# Side-chain replacements in an antibody Fv modelled against Rab-7B

A leucine on a helix of the target, Ras-related protein Rab-7B from Dictyostelia, marks the spot where heavy- and light-chain loops of the starting antibody Fv meet. Every structure and binding outcome here is computed, and none has been measured.

Target sequence: MTKGRKIIKVVIIGEKSVGKTSILRRYVDKRFVTLKPTIGVDFVMVSENMVTLQLWDTSGQERFRSLEISYYRGADYCILVFDVTNEKTLYDLKLWRDDFIEKTEIRDPILFPFIILGNKIDDPNRVVTEKAAIQWCKDNIGGNLTYFDTSAKDNINIEQVFKHISNQCENQPQSNEIPPEQLISLTEKKSNQSSCC

Starting design: VH: QVQLVQSGAEVKKPGSSVKVSCKASGGSVYDFGVSWVRQAPGQGLEWMGGILLRFDRTNYAQKFQGRVTITADESTSTAYMELSSLRSEDTAVYYCARAGLGLGGVLDIWGQGTMVTVSS VL: DIQMTQSPSTLSASVGDRVTITCRASRDVGKNLAWYQQKPGKAPKLLIYLASKLQSGVPSRFSGSGSGTEFTLTISSLQPDDFATYYCQQNFRYLKYTFGGGTKVEIK

Here is the predicted structure of the unmutated complex.
Amino acid sequence: MTKGRKIIKVVIIGEKSVGKTSILRRYVDKRFVTLKPTIGVDFVMVSENMVTLQLWDTSGQERFRSLEISYYRGADYCILVFDVTNEKTLYDLKLWRDDFIEKTEIRDPILFPFIILGNKIDDPNRVVTEKAAIQWCKDNIGGNLTYFDTSAKDNINIEQVFKHISNQCENQPQSNEIPPEQLISLTEKKSNQSSCC
Amino acid sequence: QVQLVQSGAEVKKPGSSVKVSCKASGGSVYDFGVSWVRQAPGQGLEWMGGILLRFDRTNYAQKFQGRVTITADESTSTAYMELSSLRSEDTAVYYCARAGLGLGGVLDIWGQGTMVTVSS
Amino acid sequence: DIQMTQSPSTLSASVGDRVTITCRASRDVGKNLAWYQQKPGKAPKLLIYLASKLQSGVPSRFSGSGSGTEFTLTISSLQPDDFATYYCQQNFRYLKYTFGGGTKVEIK
Repeated sequence: MTKGRKIIKVVIIGEKSVGKTSILRRYVDKRFVTLKPTIGVDFVMVSENMVTLQLWDTSGQERFRSLEISYYRGADYCILVFDVTNEKTLYDLKLWRDDFIEKTEIRDPILFPFIILGNKIDDPNRVVTEKAAIQWCKDNIGGNLTYFDTSAKDNINIEQVFKHISNQCENQPQSNEIPPEQLISLTEKKSNQSSCC
Repeated sequence: QVQLVQSGAEVKKPGSSVKVSCKASGGSVYDFGVSWVRQAPGQGLEWMGGILLRFDRTNYAQKFQGRVTITADESTSTAYMELSSLRSEDTAVYYCARAGLGLGGVLDIWGQGTMVTVSS
Repeated sequence: DIQMTQSPSTLSASVGDRVTITCRASRDVGKNLAWYQQKPGKAPKLLIYLASKLQSGVPSRFSGSGSGTEFTLTISSLQPDDFATYYCQQNFRYLKYTFGGGTKVEIK
């Protein structure tokens, strides 16, 4: 079942209430998930093809409008999530992208593989079209963007997002430091943050 | 639609402080960033700093770090810029401007400017 | 801080002339560049955002181009209303801005 696998760190960021946790929960549903340690780290390990995705859900920390560097460090992909029924959450992605870039000290942000999710497309009150979102992100986020319309509620494109990541990674040389089952809280304990106020 | 109205001109002595206000109507300073930009007579524009309350974010240009304090009050929809330890070279017009995220943060709406004169 | 270098600092031109102003960033800012017009005694006015997009109400004789570190503002046929000072400004990161030094366009 499991063999020496490439570990891909994926951080999922965006405003509260855009559905970050719902997307993650939908993806891991009915999958075999390597249990994360009980020492308070905020990620899950999911096997996808020949890679293991280390998925960092940042829900509950948005109240600080910034994340600790340990959430970002070593990220291979950054997923930016907005709510298609709330145009402000699309615009907020520039702030979340800026925070990621600043804290990871990426030398060339134009080359970094950001993935944009327009979530809640099942909602009839959609105000941001796919075409408008793609254009705004090209203009304001920059880089070689990948975009998906998603719905955690209706399970639209959730699998496709994470399979896209695994497919991009299969042909790269293996940079293996630790097998997935042996990955123990390298950041030590992270306090669980509630969605505050 | 959104309008920014600034407090009136001020004359100050060296070593004192000035606090300029910027009141938003037709929108709330909670929802968009407010930048402060100054212009000395015959000189170019200098970005001083800005605030976005919704994200609890305040940034300052390095030149003004330590002398400028930028705040905002959601209940009155008013942003403030306070510059301390004034010198004659701080004589300038001080502008506030909206930095709307929808256009990537460009300064699309400007206040009328506030002349601050620092006389020795 | 990202430095913005604008040239020329002063430019003399006649009505009808094609005017070109350049702006250089000290590092890659993508298309995150805006141009402003300022007339004496007035607040600056946004002309162009995202290097090349005209703000609503701006005449089509204004155009912008460039990306990365090199940017150009062009006035295809200078009008009397266009004698003013022009500034570029980078907005690569939100609320971390820098202006160019300005270009004063004067009547010849």

Binder residues carry HC (heavy chain) or LC (light chain) and are numbered sequentially along each chain; residues without a prefix belong to the target. The central leucine is L95, and the largely helical site around it mixes hydrophobic residues (Y91, W96, I101, P109, I110, W136) with charged ones (D92, K94, R97, D98, E102, D139). Each step makes one or two replacements in the template, the best design up to that point, and is compared with it.

## 1. LC R93H

The predicted affinity conferred by LC R93H exceeds that of the template. In CDR-L3, the arginine lies against D98 and E102. The histidine hydrogen-bonds to D98 and touches I101, while LC K96 gains a salt bridge with E102. A compact, polar ring may suit this spot between an acid and a hydrophobic side chain. LC H93 enters the template.

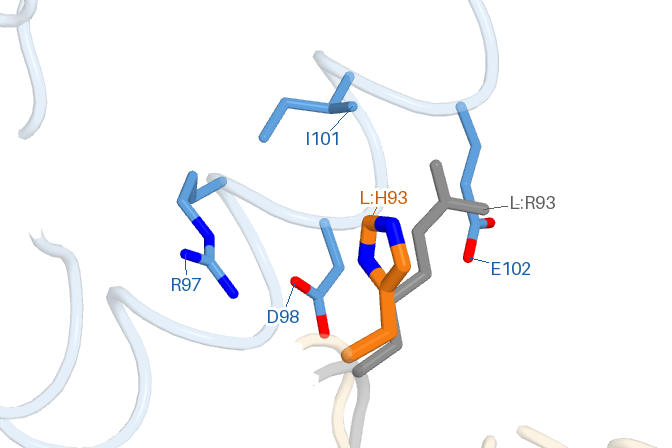
LC R93H beside target R97, D98, I101 and E102, with the old side chain gray, the new one orange and target residues blue. These views use one predicted model apiece and draw its polar contacts as dashes; the discussion ignores those that don't recur across predictions.

## 2. LC H93K

With LC H93K in place, predicted binding falls sharply. The histidine engages D98 and I101, but the lysine variant cannot be placed reliably on the target. Positive charge alone is an unlikely cause, since the starting design has arginine here. Lysine may miss the flat, hydrogen-bonding group that histidine and arginine share. LC H93 stays.

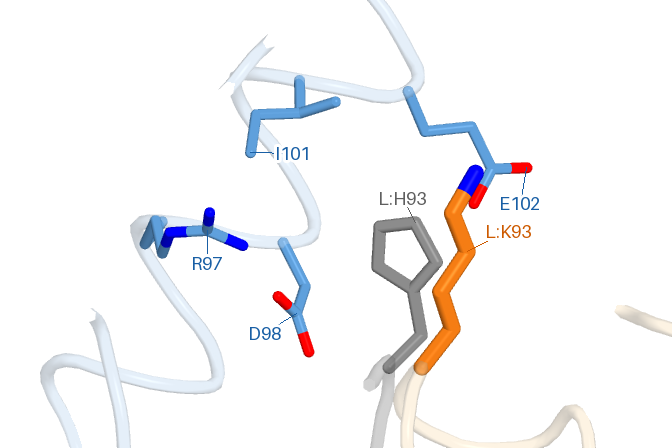
LC H93K with target R97, D98, I101 and E102.

## 3. LC F92Y and LC H93N

Given LC F92Y and LC H93N, the model would expect greatly diminished binding. In the template, LC F92 rests against P109 and I110 and bonds to R97 through the backbone, next to the histidine at D98. The variant yields no dependable complex. An added hydroxyl near a hydrophobic patch or the loss of the histidine ring could be responsible, and neither replacement is kept.

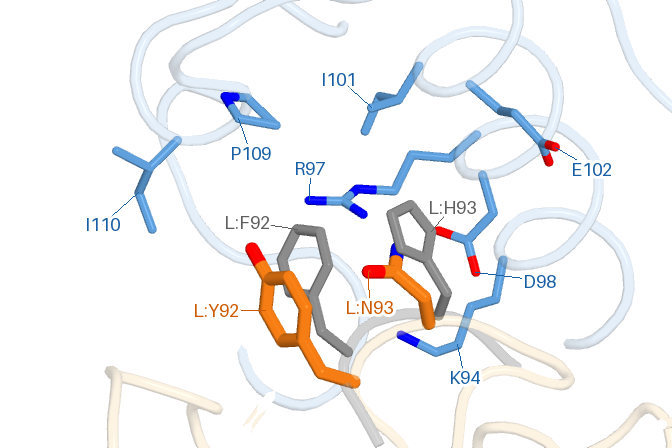
LC F92Y and LC H93N among target K94, R97, D98, I101, P109 and I110.

## 4. HC G104I

If HC G104I is engineered into this binder, the target is predicted to find it a far looser partner. The CDR-H3 glycine makes backbone hydrogen bonds to K94 and N140; with isoleucine, the binding position becomes uncertain. A branched side chain probably obstructs that close approach or disfavors the loop shape it needs. The glycine remains.

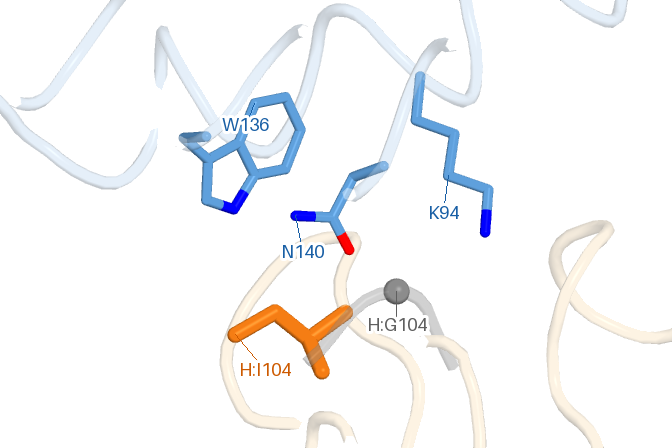
HC G104I near target K94, W136 and N140.

## 5. HC Y30R

With HC Y30R, the computed affinity of the binder for the target stays about where it was. Neither residue at this CDR-H1 position touches the target consistently. The neighboring HC D31 loses its salt bridge with K88, which suggests that this pair contributes little. The template keeps its tyrosine.

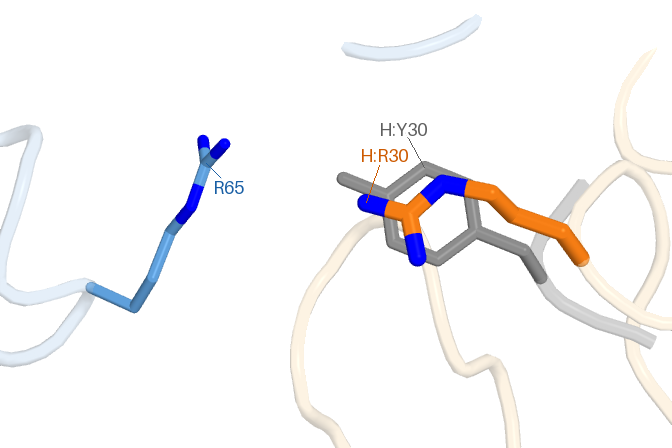
HC Y30R with target R65.

## 6. LC Y94L

The modelled affinity conferred by LC Y94L trails that of the template by a wide margin. The CDR-L3 tyrosine covers L95 and makes a backbone hydrogen bond to D98, whereas the leucine holds no lasting contact. The binder shifts, separating HC F55 from W96 and HC R54 from K88, a like-charge pairing. Hydrophobicity alone seems insufficient where the ring helps seat the binder. LC Y94 is retained.

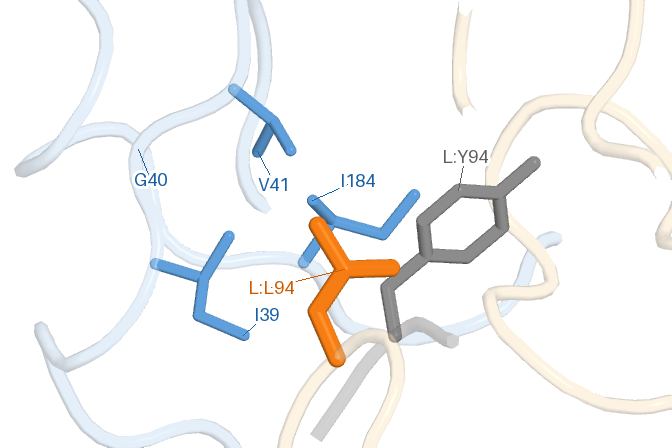
LC Y94L with target I39, G40, V41 and I184, the old binder laid onto the new pose.

## 7. HC L101G and LC G30S

With HC L101G and LC G30S in place, predicted binding falls steeply. In the template, HC L101 of CDR-H3 lies against L95, and LC G30 of CDR-L1 only grazes I110. The variant has no trustworthy placement. Removing hydrophobic cover from L95 is a plausible cause, but the serine may also disturb its loop. Both replacements are dropped.

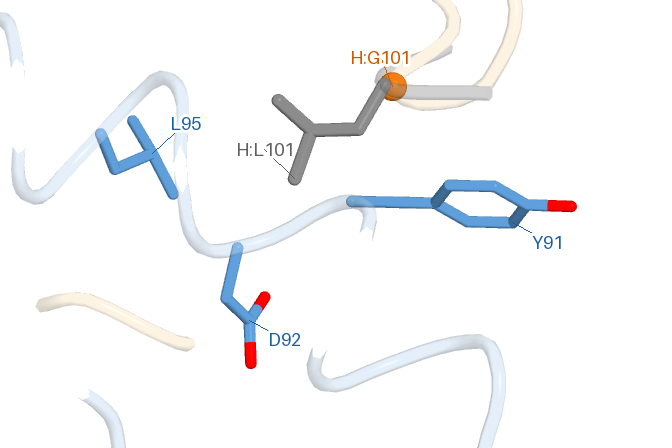
HC L101G with target Y91, D92 and L95, the variant laid onto the earlier design's pose.

## 8. LC L50I

Given LC L50I, the model would expect improved binding. Both side chains sit against D139 from CDR-L2, but with isoleucine, LC K31 gains a salt bridge to D139 and HC L101 reaches Y91. Moving the branch nearer the backbone, at constant size, may let the surrounding loops settle more closely. LC I50 is carried forward.

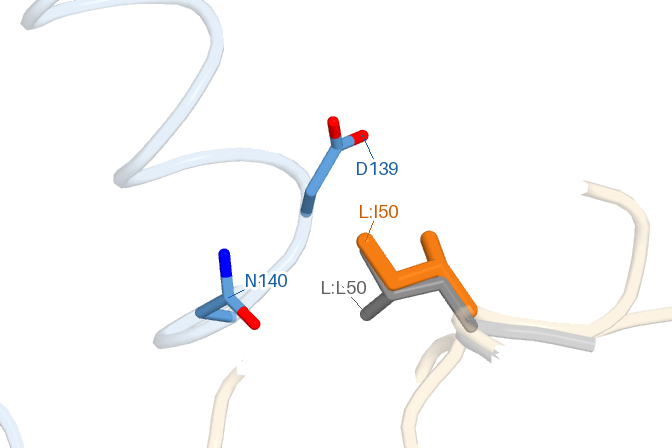
LC L50I beside target D139 and N140.

## 9. LC I50F

If LC I50F is introduced, the target is expected to find the binder a much looser partner. The phenylalanine contacts N140 in place of D139. The LC K31 salt bridge with D139 disappears, as do the contacts of LC D28 with I110 and of the LC F92 side chain with R97. The ring appears too bulky for a space that accepts leucine and isoleucine. LC I50 stays.

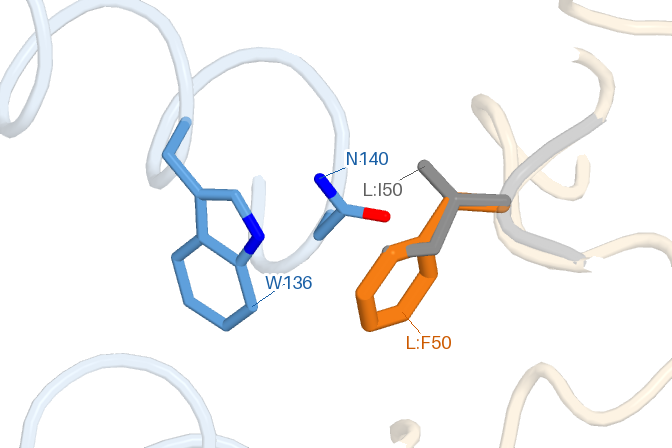
LC I50F with target W136 and N140, the old binder laid onto the new pose.

## 10. LC K96R

With LC K96R, the predicted affinity stays essentially where it was. Lysine and arginine each form a salt bridge from CDR-L3 to E102, so either long, positive side chain seems adequate for this acid. The template retains lysine.

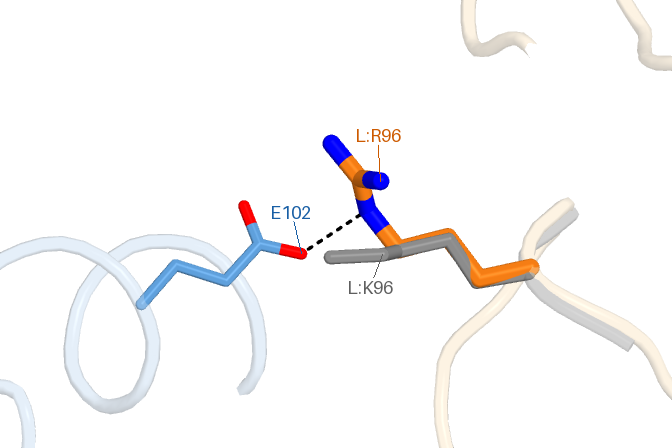
LC K96R with target E102.

## 11. HC G100D and HC G102P

The predicted affinity conferred by HC G100D and HC G102P exceeds that of the template. HC position 100 makes no persistent target contact as either residue. The proline preserves the glycine's backbone hydrogen bond to W136 and adds contact with Y91. Elsewhere, HC R57 gains a salt bridge with E102, and HC F55 leaves D92. Proline may stiffen CDR-H3 while supplying nonpolar surface, but its share cannot be separated from the aspartate's. Both join the template.

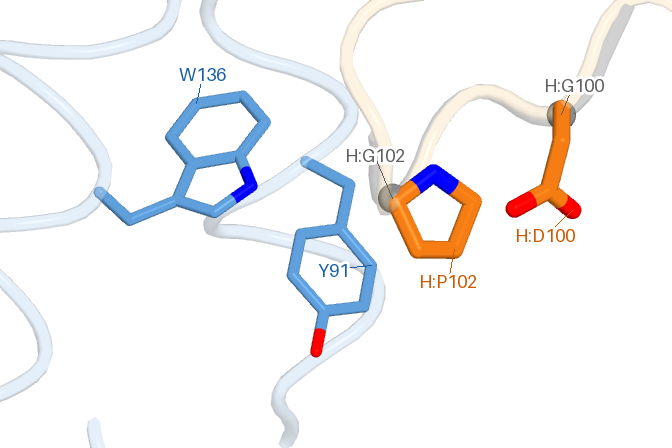
HC G102P and HC G100D with target Y91 and W136.

## 12. HC F55G

With HC F55G in place, computed binding falls. The CDR-H2 phenylalanine covers L95 and W96, whereas glycine only brushes R65. HC R57 moves against L95 and gives up its salt bridge with E102, HC L52 leaves L95, and LC K31 loses its bridge to D139. The arginine seems a poor substitute for a ring on this hydrophobic surface. HC F55 is kept.

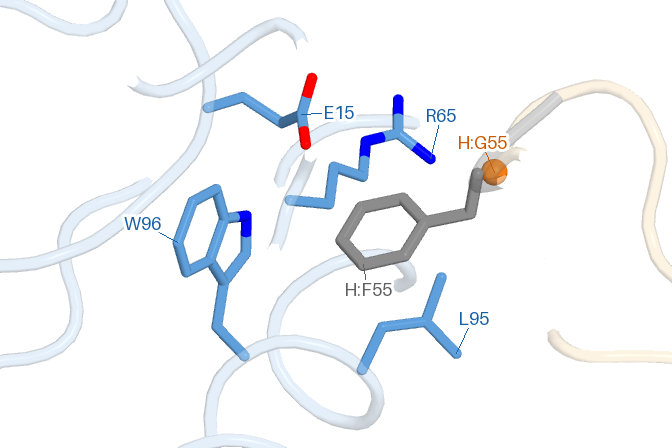
HC F55G with target E15, R65, L95 and W96.

## 13. LC D28N

Given LC D28N, the model would expect largely unaltered binding. Aspartate and asparagine both touch I110 from CDR-L1, consistent with a contact that depends on shape more than charge. The salt bridge from HC R57 to E102 is lost at no evident cost. LC D28 remains.

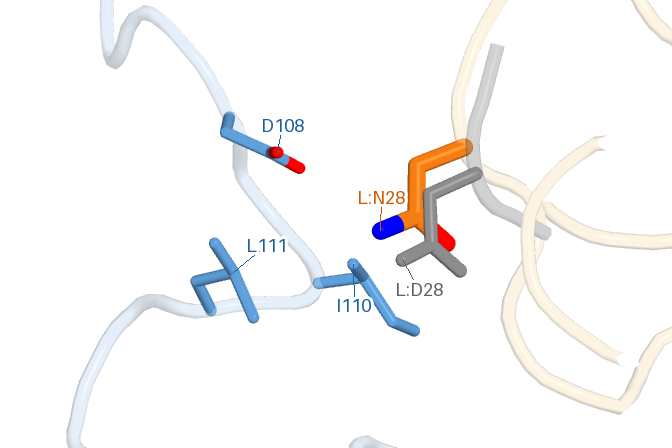
LC D28N near target D108, I110 and L111.

## 14. LC R27K

If LC R27K is engineered into this binder, the target is predicted to find it a nearly unchanged partner. The CDR-L1 arginine only skims P109, and the lysine makes no regular contact. The HC R57 bridge to E102 again disappears, so both interactions look peripheral. The template keeps its arginine.

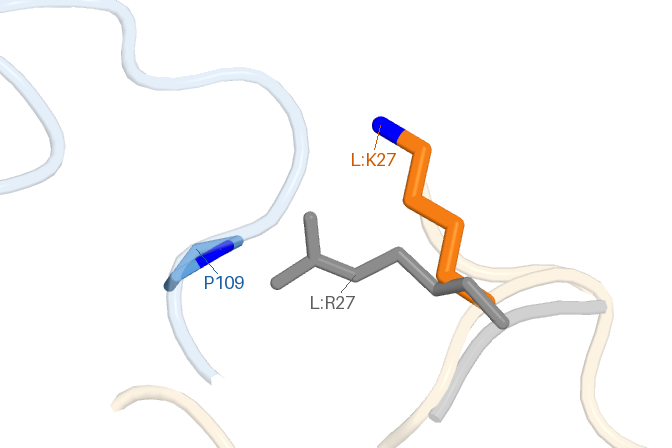
LC R27K with target P109.

## 15. LC Y94K

With LC Y94K, the predicted affinity of the binder for the target falls sharply. The tyrosine engages L95 and D98, but the lysine variant has no reliable bound arrangement, despite the nearby acid. Together with the leucine of step 6, this suggests that the position needs the breadth of an aromatic ring. LC Y94 stays.

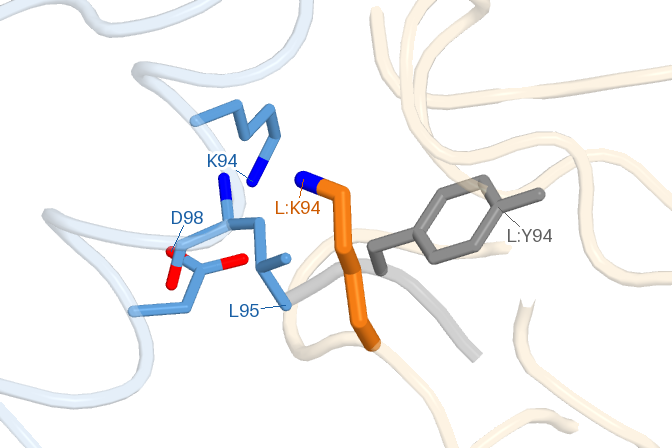
LC Y94K with target K94, L95 and D98.

## 16. LC F92V

The computed affinity conferred by LC F92V trails that of the template. The phenylalanine spans R97, I101, P109 and I110, while valine keeps only the backbone hydrogen bond to R97. The salt bridges of HC R57 with E102 and LC K31 with D139 also go. Valine is probably too short to fill this mostly nonpolar patch. LC F92 is retained.

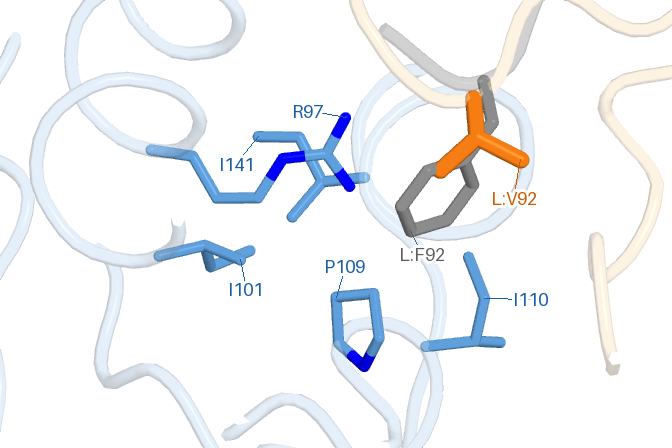
LC F92V among target R97, I101, P109, I110 and I141.

## 17. HC P102F and LC K53H

With HC P102F and LC K53H in place, predicted binding falls a long way. The phenylalanine keeps the proline's Y91 contact and backbone bond to W136, and adds side-chain contact with W136. In CDR-L2, the lysine's salt bridge with D139 gives way to a glancing histidine contact, and HC R57 loses E102. The missing charge at D139 or the loss of proline's rigidity could outweigh the added contact; the two are not separated. Neither replacement is adopted.

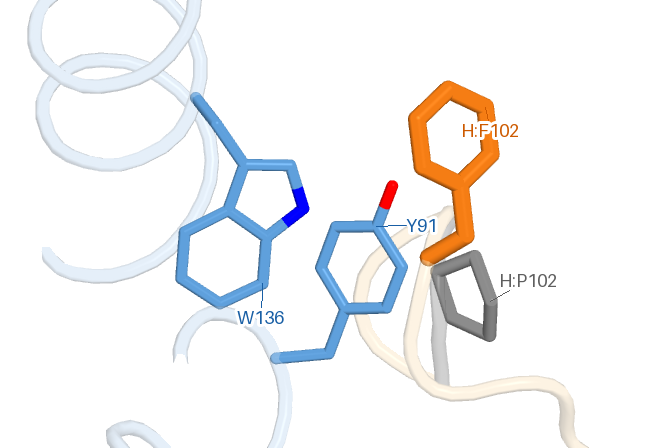
HC P102F beside target Y91 and W136.

## What the predictions favor

The best design overall is the template from step 11, carrying LC R93H, LC L50I, HC G100D and HC G102P. Its interface is modelled with confidence, and its predicted binding far exceeds that of the starting design.

Final design: VH: QVQLVQSGAEVKKPGSSVKVSCKASGGSVYDFGVSWVRQAPGQGLEWMGGILLRFDRTNYAQKFQGRVTITADESTSTAYMELSSLRSEDTAVYYCARADLPLGGVLDIWGQGTMVTVSS VL: DIQMTQSPSTLSASVGDRVTITCRASRDVGKNLAWYQQKPGKAPKLLIYIASKLQSGVPSRFSGSGSGTEFTLTISSLQPDDFATYYCQQNFHYLKYTFGGGTKVEIK

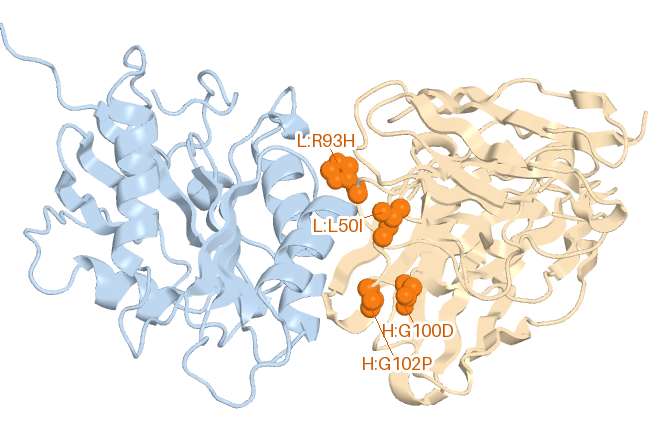
The whole final complex, with the target pale blue, the binder pale orange and side chains that differ from the start as orange spheres.

The predictions favor hydrophobic cover around L95, with aromatic rings at HC F55 and LC Y94 and leucines at HC L52 and HC L101. LC F92 supplies another ring for the patch formed by R97, I101, P109 and I110. Beside D98, histidine is preferred at LC position 93, and against D139, isoleucine at LC position 50. CDR-H3 does best with glycine at HC position 104, bonding to K94 and N140, and with proline against Y91, although HC P102 is supported only together with HC D100.

The target's acids are met by positive side chains: HC R54 at D92, LC K31 and LC K53 at D139, and lysine or arginine at LC position 96 for E102. HC Y30, LC R27 and LC D28 tolerate the replacements tried, and the HC R57 salt bridge appears dispensable. The predictions argue against trading the interface rings for smaller or charged side chains, placing lysine at LC position 93, or adding bulk at HC position 104 and LC position 50.